# Editing a minibinder against a Sorangium cellulosum beta-barrel protein

A lone aspartate stands out among the many hydrophobic and aromatic side chains at this site. It belongs to the target, a TonB-dependent receptor-like beta-barrel domain-containing protein from Sorangium cellulosum. The binder has 67 residues and two helices.

Target sequence: MTLQPSVALGWRFAEWGSLYYRNAISFFNLKDLRWIGVIDVNAAVLGIHHRELTLELGPSLDVFAVPLCADTWCQREHGLAPALHLGATLSPAPESRLRGRGTVHAAYIPGIAWSGISISIAVEGVYRF

Starting binder: SHEIQAATIAHITETLKLHTEIAESTIELAEEDDKKERKRLKARIIELTIQIIINKAKFYLTLQALN

This is the structural model for those sequences.
């Protein structure tokens, strides 16, 4: 799990649904600080609202700058990666400014693993103003 | 290429600066009681978020032009 700064801006078009843009900057805290990788998430998200729960789903186009390593050799790579964002936000009360969010983000970055798929899981605190 | 990599890192760095400014304004908003100042802080956070969106769009267009 990682903590990542994120922000969302959008529009609640219906009682059950919202559409918004989400940007998040995810850091991979590798063993060697000189090899920290970063993924800049840009998702178009559909929020499905039901009582205290909001489900989130949408495509993302990530901007990445990550180290790709083969045994003893690493090289920093950059590019754009298609990705899928999934999430759930739980509000204990409608008036609460703090909410909990869990997210799963899957990006295709060739070379990052033997499959090329990077999966990250995040738990976030959300401040709503 | 080297130029594209440098531009990518610079873009991500600029986005992080905007996140830092948003976080600072959010902390100030959480502590502010004056209604007028709270509205100003909310407007600033929205403005910074819109700037993230604009900068991202420009960056994507720049990458497209380089291809």
């Amino acid at each position: 799990m990682t903590l990542q700064p994120s922000v969302a801006l959008g529009w609640r078009f219906a009682e059950w649904g919202s559409l918004y843009y989400r940007n998040a900057i995810s850091f991979f805290n590798l063993k060697d600080l000189r090899w920290i990788g970063v993924i800049d998430v840009n998702a178009a998200v559909l929020g499905i609202h039901h009582r205290e729960l909001t489900l989130e789903l949408g495509p993302s186009l990530d901007v990445f700058a990550v180290p790709l390593c083969a045994d003893t050799w690493c090289q920093r790579e950059h590019g754009l990666a298609p990705a899928l964002h999934l999430g759930a936000t739980l509000s204990p009360a409608p008036e609460s400014r703090l909410r909990g969010r869990g997210t799963v983000h899957a990006a295709y970055i060739p070379g990052i693993a033997w499959s090329g798929i990077s999966i990250s899981i995040a738990v976030e605190g959300v401040y709503r103003f | 290429s080297h130029e594209i990599q440098a531009a990518t890192i610079a873009h991500i760095t600029e986005t992080l600066k905007l996140h830092t400014e948003i976080a600072e304004s959010t902390i100030e908003l959480a502590e502010e009681d004056d209604k007028k100042e709270r509205k100003r802080l909310k407007a600033r956070i929205i403005e910074l978020t819109i700037q993230i969106i604009i900068n991202k769009a420009k960056f994507y267009l720049t990458l497209q032009a380089l291809n």

All structures and binding effects here come from computation, not experiment. Each step edits the binder's running best, initially the starting design.

## Step 1: Lys42Glu

Lys42, in the binder's second helix, rests against target Phe129. Would the Lys42Glu variant bind more weakly than the running best, or more strongly?

Prediction: More strongly, most likely. Glu42 has no lasting target contact, while binder Gln5 moves from target His78 to Leu33 and Arg34, hydrogen bonding to the Leu33 backbone. The local contacts do not explain the gain. The edit is carried forward.

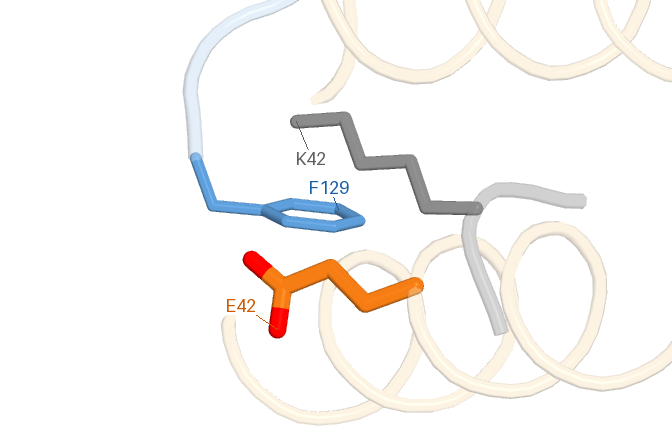
Lys42Glu beside target Phe129, with the old side chain gray, the new one orange and target residues blue. In every panel, a dashed line is a polar contact in that particular model; the text goes by what most predictions agree on, which may be fewer bonds.

## Step 2: Ser1Glu, Thr15Gly, Leu63Ser

The binder's terminal Ser1 grazes target Arg76, and Thr15 in the first helix meets target Ile25. Leu63 in the second lies against target Ala65 and His78, with a backbone hydrogen bond to the latter. What outcome would you anticipate from Ser1Glu, Thr15Gly and Leu63Ser?

Prediction: A large decline. The variant cannot be placed reliably on the target. Glycine may destabilize the helix and serine offers less nonpolar surface, but their effects cannot be separated. The edits are dropped.

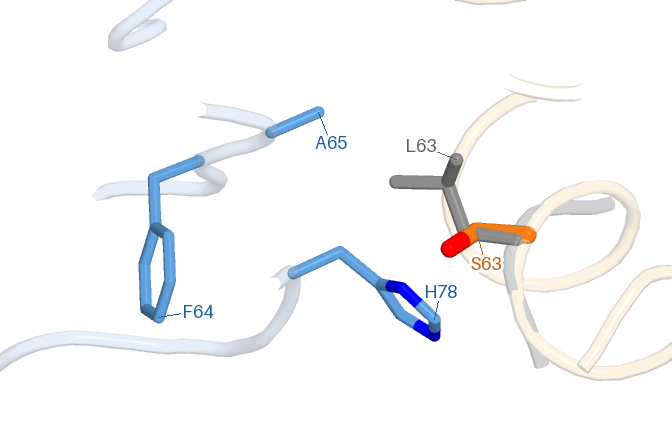
Leu63Ser near target Phe64, Ala65 and His78, with the variant laid onto the earlier pose.

## Step 3: Ile9Leu, Lys56Tyr, Asn67Ser

Binder Ile9 touches target Ile36, and the terminal Asn67 touches target His78. Lys56, in the second helix, forms a salt bridge with the target's aspartate, Asp40, and hydrogen bonds to Tyr21 and Asn42. With Ile9Leu, Lys56Tyr and Asn67Ser, does the binder hold on as well as before?

Prediction: No, it holds on less well. The pose shifts: Leu9 only skims target Ala65 and Arg76, and Ser67 loses contact. Tyr56 reaches target Asn42, Val63 and the Leu61 backbone, but leaves Asp40. Its ring may fit this polar patch poorly, though the other edits could contribute. None is kept.

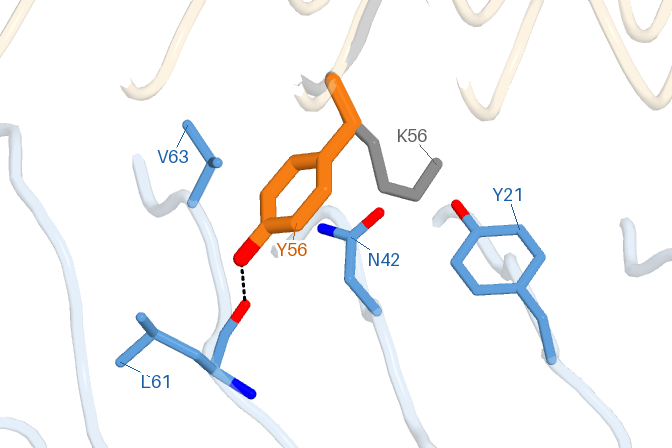
Lys56Tyr among target Tyr21, Asn42, Leu61 and Val63, with the old binder laid onto the new pose.

## Step 4: Thr26Pro, Arg38Ile, Leu63Ala

Binder Thr26, in the first helix, touches target Tyr127, Arg38 has no steady partner, and Leu63 covers target Ala65 and His78. How would Thr26Pro, Arg38Ile and Leu63Ala affect complex formation?

Prediction: It is disfavored. None of the new residues keeps in contact with the target. Alanine is probably too short to replace leucine, and proline may distort the helix. The running best stands.

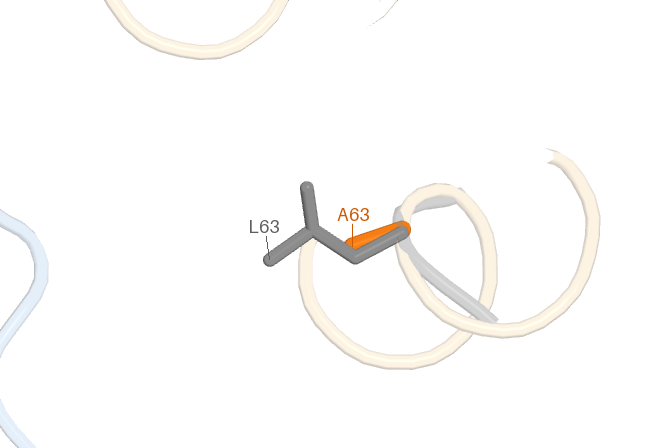
Leu63Ala, with the old binder laid onto the new pose and no target residue near enough to draw.

## Step 5: Ile12Val, Ile45Met, Ile53Leu

Ile12, in the binder's first helix, nestles among target Ile25, Phe27, Ile36 and Val38. In the second, Ile45 brushes target Leu9 and Phe129, and Ile53 meets target Tyr21. Do Ile12Val, Ile45Met and Ile53Leu strengthen the binder's hold?

Prediction: No, binding weakens. Val12 retains only Phe27 and Val38, Met45 settles against Phe129, and Leu53 makes just glancing contacts. Valine may underfill the hydrophobic patch, although it is not tested alone. The edits are discarded.

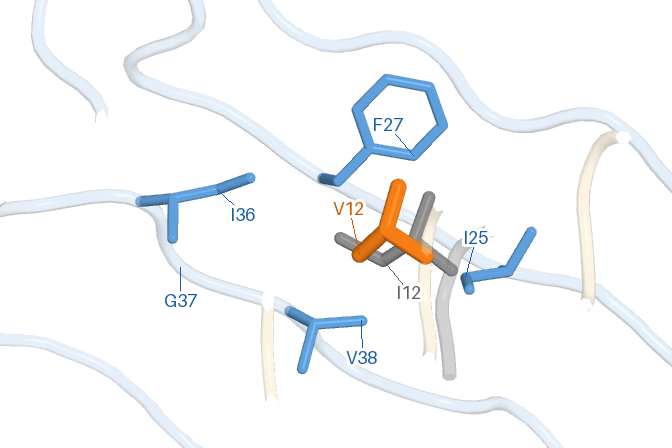
Ile12Val among target Ile25, Phe27, Ile36 and Val38.

## Step 6: Gln5Asn, Ile50Lys, Lys56Ser

Binder Gln5 lies along target Leu33 and Arg34 and bonds to the Leu33 backbone. Ile50 has no steady target contact, while Lys56 engages target Tyr21, Asp40 and Asn42. What is the effect of Gln5Asn, Ile50Lys and Lys56Ser on binding?

Prediction: Positive. Asn5 keeps the Leu33 bond and adds hydrogen bonds to target Arg76 and the Ile36 backbone. Ser56 hydrogen bonds to Asp40 in place of the salt bridge, and Lys50 stays clear of the target. The shorter polar side chains may fit better, but no single edit can take the credit. All three are carried forward.

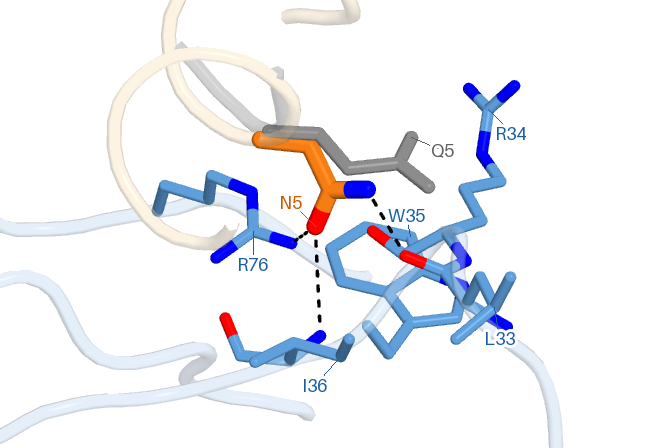
Gln5Asn beside target Leu33, Arg34, Ile36 and Arg76.

## Step 7: Asn5Asp

Binder Asn5 touches target Arg34 and hydrogen bonds to Arg76 and the backbone of Leu33 and Ile36. Would Asn5Asp bind more weakly or more strongly?

Prediction: Probably neither; roughly equal. Asp5 forms a salt bridge with Arg76 but gives up the backbone bonds, so gain and loss may cancel. Asn5 stays.

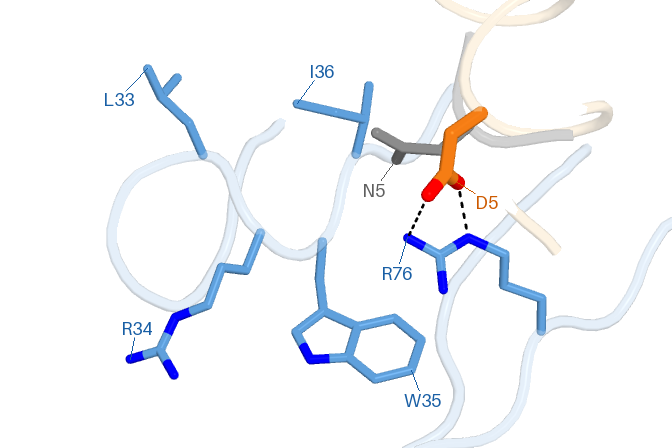
Asn5Asp near target Leu33, Arg34, Ile36 and Arg76.

## Step 8: Ala30Ser, Glu32Thr, Glu42Lys

Ala30, late in the binder's first helix, touches target Arg97. Neither Glu32 in the connecting loop nor Glu42 has a steady target partner. What would you anticipate from Ala30Ser, Glu32Thr and Glu42Lys?

Prediction: An improvement. Ser30 only grazes Arg97, Thr32 and Lys42 make no lasting contact, and binder Thr26 picks up target Phe129. These contacts give no clear explanation. Since this reverses step 1, neither charge at position 42 looks consistently preferable. This variant becomes the running best.

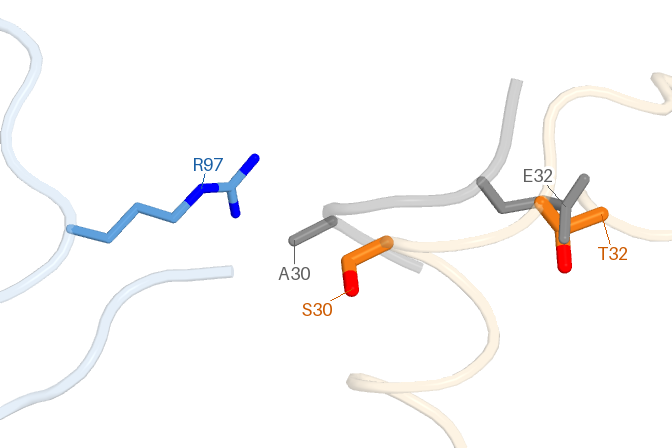
Ala30Ser and Glu32Thr, shown with target Arg97.

## Step 9: Ser56Pro

Binder Ser56 now hydrogen bonds to target Asp40 and Asn42. Does the Ser56Pro variant hold on as well as before?

Prediction: Yes, about as well. Pro56 sits against both residues without those bonds, and binder Ile22 and Ile52 gain contacts with target Leu9 and Val7, respectively. Close packing may compensate, despite proline's usual cost in a helix. Ser56 is retained.

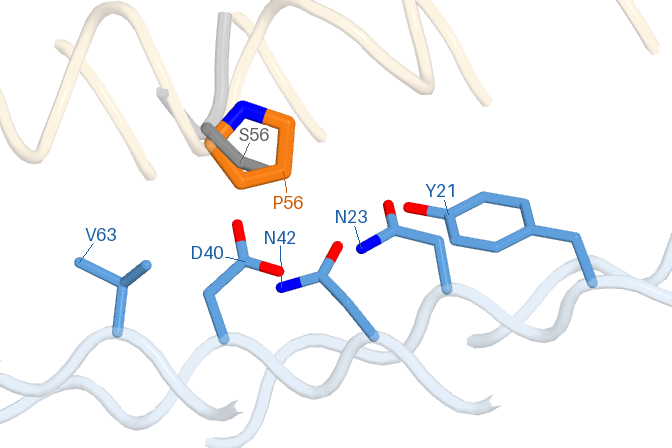
Ser56Pro facing target Asp40 and Asn42.

## Step 10: Asn5Gln, Ser56Lys, Tyr60Ala

Binder Asn5 meets target Leu33 and Arg34, and Ser56 bonds to target Asp40 and Asn42. Tyr60, in the second helix, spreads across target Val63, Gly79 and Leu80. What do Asn5Gln, Ser56Lys and Tyr60Ala do to complex formation?

Prediction: It is strongly disfavored. Gln5 keeps the same partners and Lys56 restores the Asp40 salt bridge, but Ala60 reaches only Val63. Binder His19 also loses its hydrogen bond to target Asn23. Earlier running bests carried Gln5 and Lys56, so removing the aromatic ring is the leading suspect, though unproven. The edits are dropped.

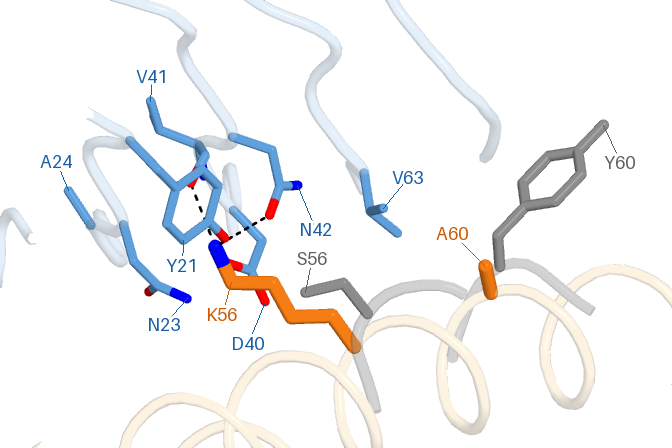
Ser56Lys and Tyr60Ala with target Asn23, Asp40, Asn42 and Val63.

## Step 11: Leu63Ser

Binder Leu63 lies against target Ala65 and His78. Does Leu63Ser on its own strengthen the hold?

Prediction: No, binding weakens. Ser63 keeps His78 but loses Ala65. This isolated edit suggests that the position needs a sizable nonpolar side chain, consistent with steps 2 and 4. Leu63 stays.

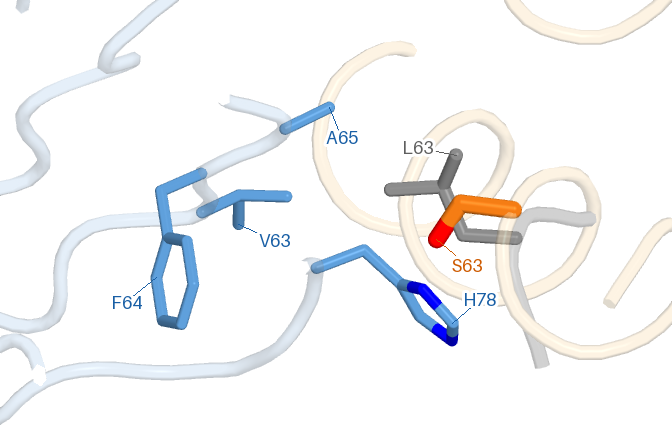
Leu63Ser beside target Ala65 and His78.

## Step 12: Ile53Leu

Binder Ile53 rests on target Tyr21. What does Ile53Leu alone do to binding?

Prediction: Neutral. Leu53 meets the same ring, which apparently accepts either shape. This points toward the other edits as the cause of the decline in step 5. The running best is unchanged.

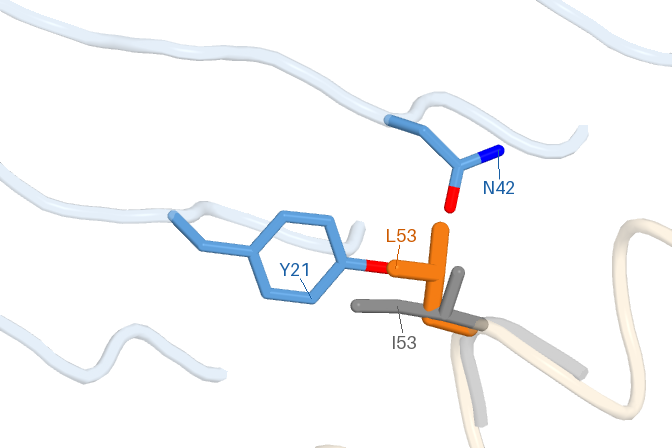
Ile53Leu near target Tyr21 and Asn42.

## Step 13: Ile9Gln, Thr49Leu, Leu63Asn

Binder Ile9 touches target Ile36, Thr49 in the second helix meets target Leu9 and Tyr21, and Leu63 covers target Ala65 and His78. Would Ile9Gln, Thr49Leu and Leu63Asn make binding weaker or stronger?

Prediction: Weaker, most likely. Gln9 and Leu49 keep their predecessors' partners, but Asn63 loses Ala65, and binder Ile12 slips off target Ile36. The resemblance to step 11 implicates the polar residue at 63 without clearing the other edits. None is kept.

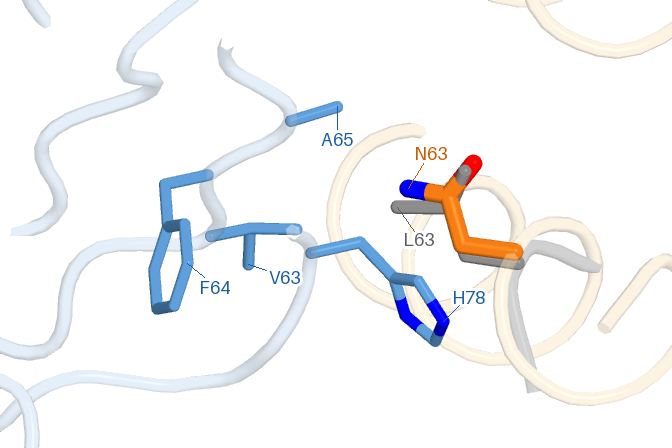
Leu63Asn beside target Ala65 and His78.

## Step 14: Thr15Val

Binder Thr15 leans on target Ile25. What outcome would you anticipate from Thr15Val?

Prediction: Essentially no change. The similarly shaped Val15 keeps that contact, suggesting that the threonine hydroxyl contributes little. Thr15 remains.

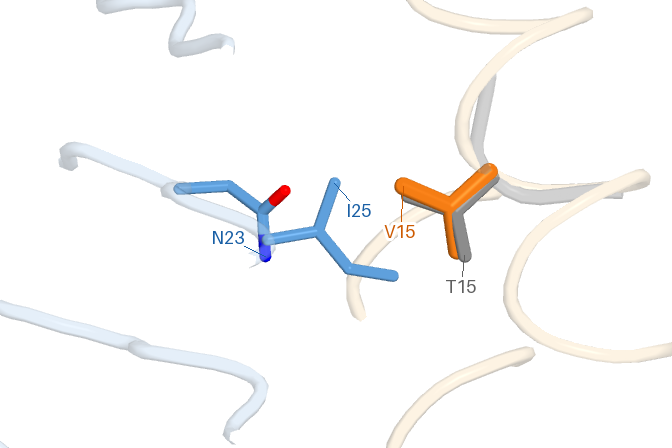
Thr15Val near target Asn23 and Ile25.

## Step 15: Ser1Glu, Ile12Ser, Leu16Trp

Binder Ser1 skims target Arg76. In the first helix, Ile12 meets target Phe27, Ile36 and Val38, while Leu16 meets target Pro5 and Phe27. With Ser1Glu, Ile12Ser and Leu16Trp, does the binder hold on as well?

Prediction: No, far less well. Glu1 still only skims Arg76, and Trp16 extends to target Leu3, but Ser12 retains Phe27 alone. A small polar residue probably leaves the hydrophobic patch poorly covered, echoing step 5, though tryptophan's bulk may also matter. The edits are discarded.

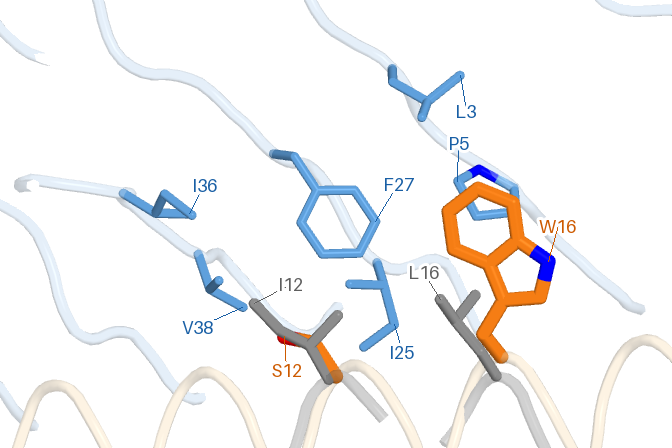
Ile12Ser and Leu16Trp among target Leu3, Pro5, Phe27, Ile36 and Val38.

## Step 16: Ile4Val, His11Gln, Leu16Ile

In the binder's first helix, Ile4 brushes target Arg76 and His78, His11 hydrogen bonds to target Asp40, and Leu16 touches target Pro5 and Phe27. How would Ile4Val, His11Gln and Leu16Ile affect complex formation?

Prediction: It is essentially unaffected. Val4 contacts His78, Gln11 preserves the Asp40 bond, and Ile16 keeps Phe27 while losing Pro5. The replacements seem to conserve enough of the original chemistry. The running best stands.

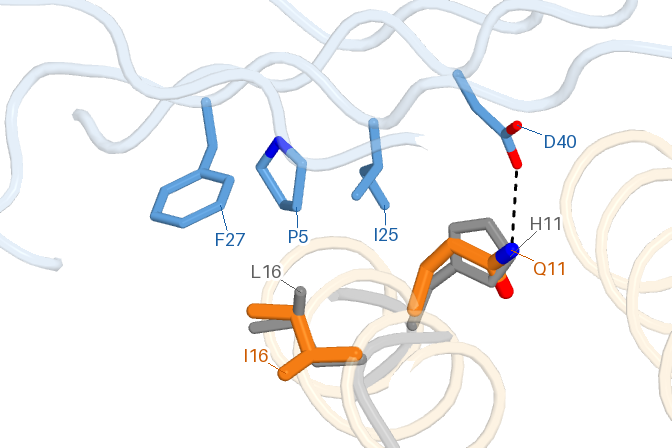
Leu16Ile and His11Gln with target Pro5, Ile25, Phe27 and Asp40.

## What this target wants from a binder

The overall best is the design from step 8, which carries Gln5Asn, Ala30Ser, Glu32Thr, Ile50Lys and Lys56Ser. It is predicted to bind far better than the start, and its modelled interface is confident.

Final binder: SHEINAATIAHITETLKLHTEIAESTIELSETDDKKERKRLKARIIELTKQIIINSAKFYLTLQALN

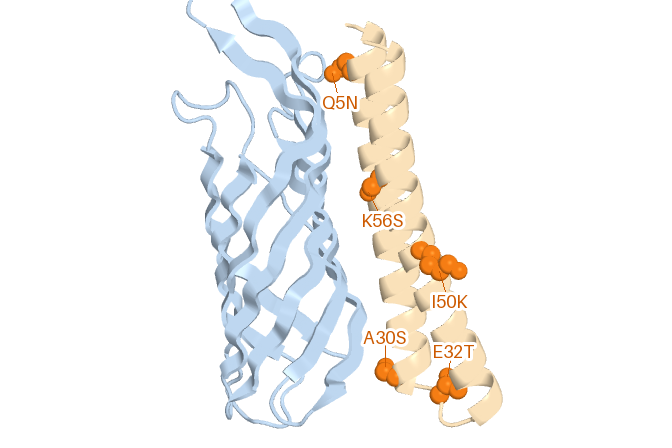
The final complex, with the target pale blue, the binder pale orange and side chains that differ from the start as orange spheres.

The predictions favor substantial hydrophobic or aromatic side chains at binder positions 12, 60 and 63. Ile12 covers target Phe27, Ile36 and Val38, Tyr60 spans target Val63, Gly79 and Leu80, and Leu63 meets target Ala65 and His78. Only position 63 has support from an isolated edit. Around these, binder position 15 accepts threonine or valine, 53 accepts isoleucine or leucine, and 16 appears to accept either of that pair too.

At the polar patches, the predictions favor a hydrogen-bonding side chain at binder position 11 and a compact one at 56, both facing target Asp40. Asparagine and aspartate fare alike at binder position 5, near the target's arginine-bearing loop. Binder His19, never edited, bonds to target Asn23.

The predictions argue against shrinking positions 12, 60 and 63 or making 12 or 63 polar. Variants with glycine at 15, proline at 26 or tyrosine at 56 also fare poorly, though always alongside other edits. No salt bridge added here brings a predicted gain, so preserving hydrophobic coverage looks the better priority.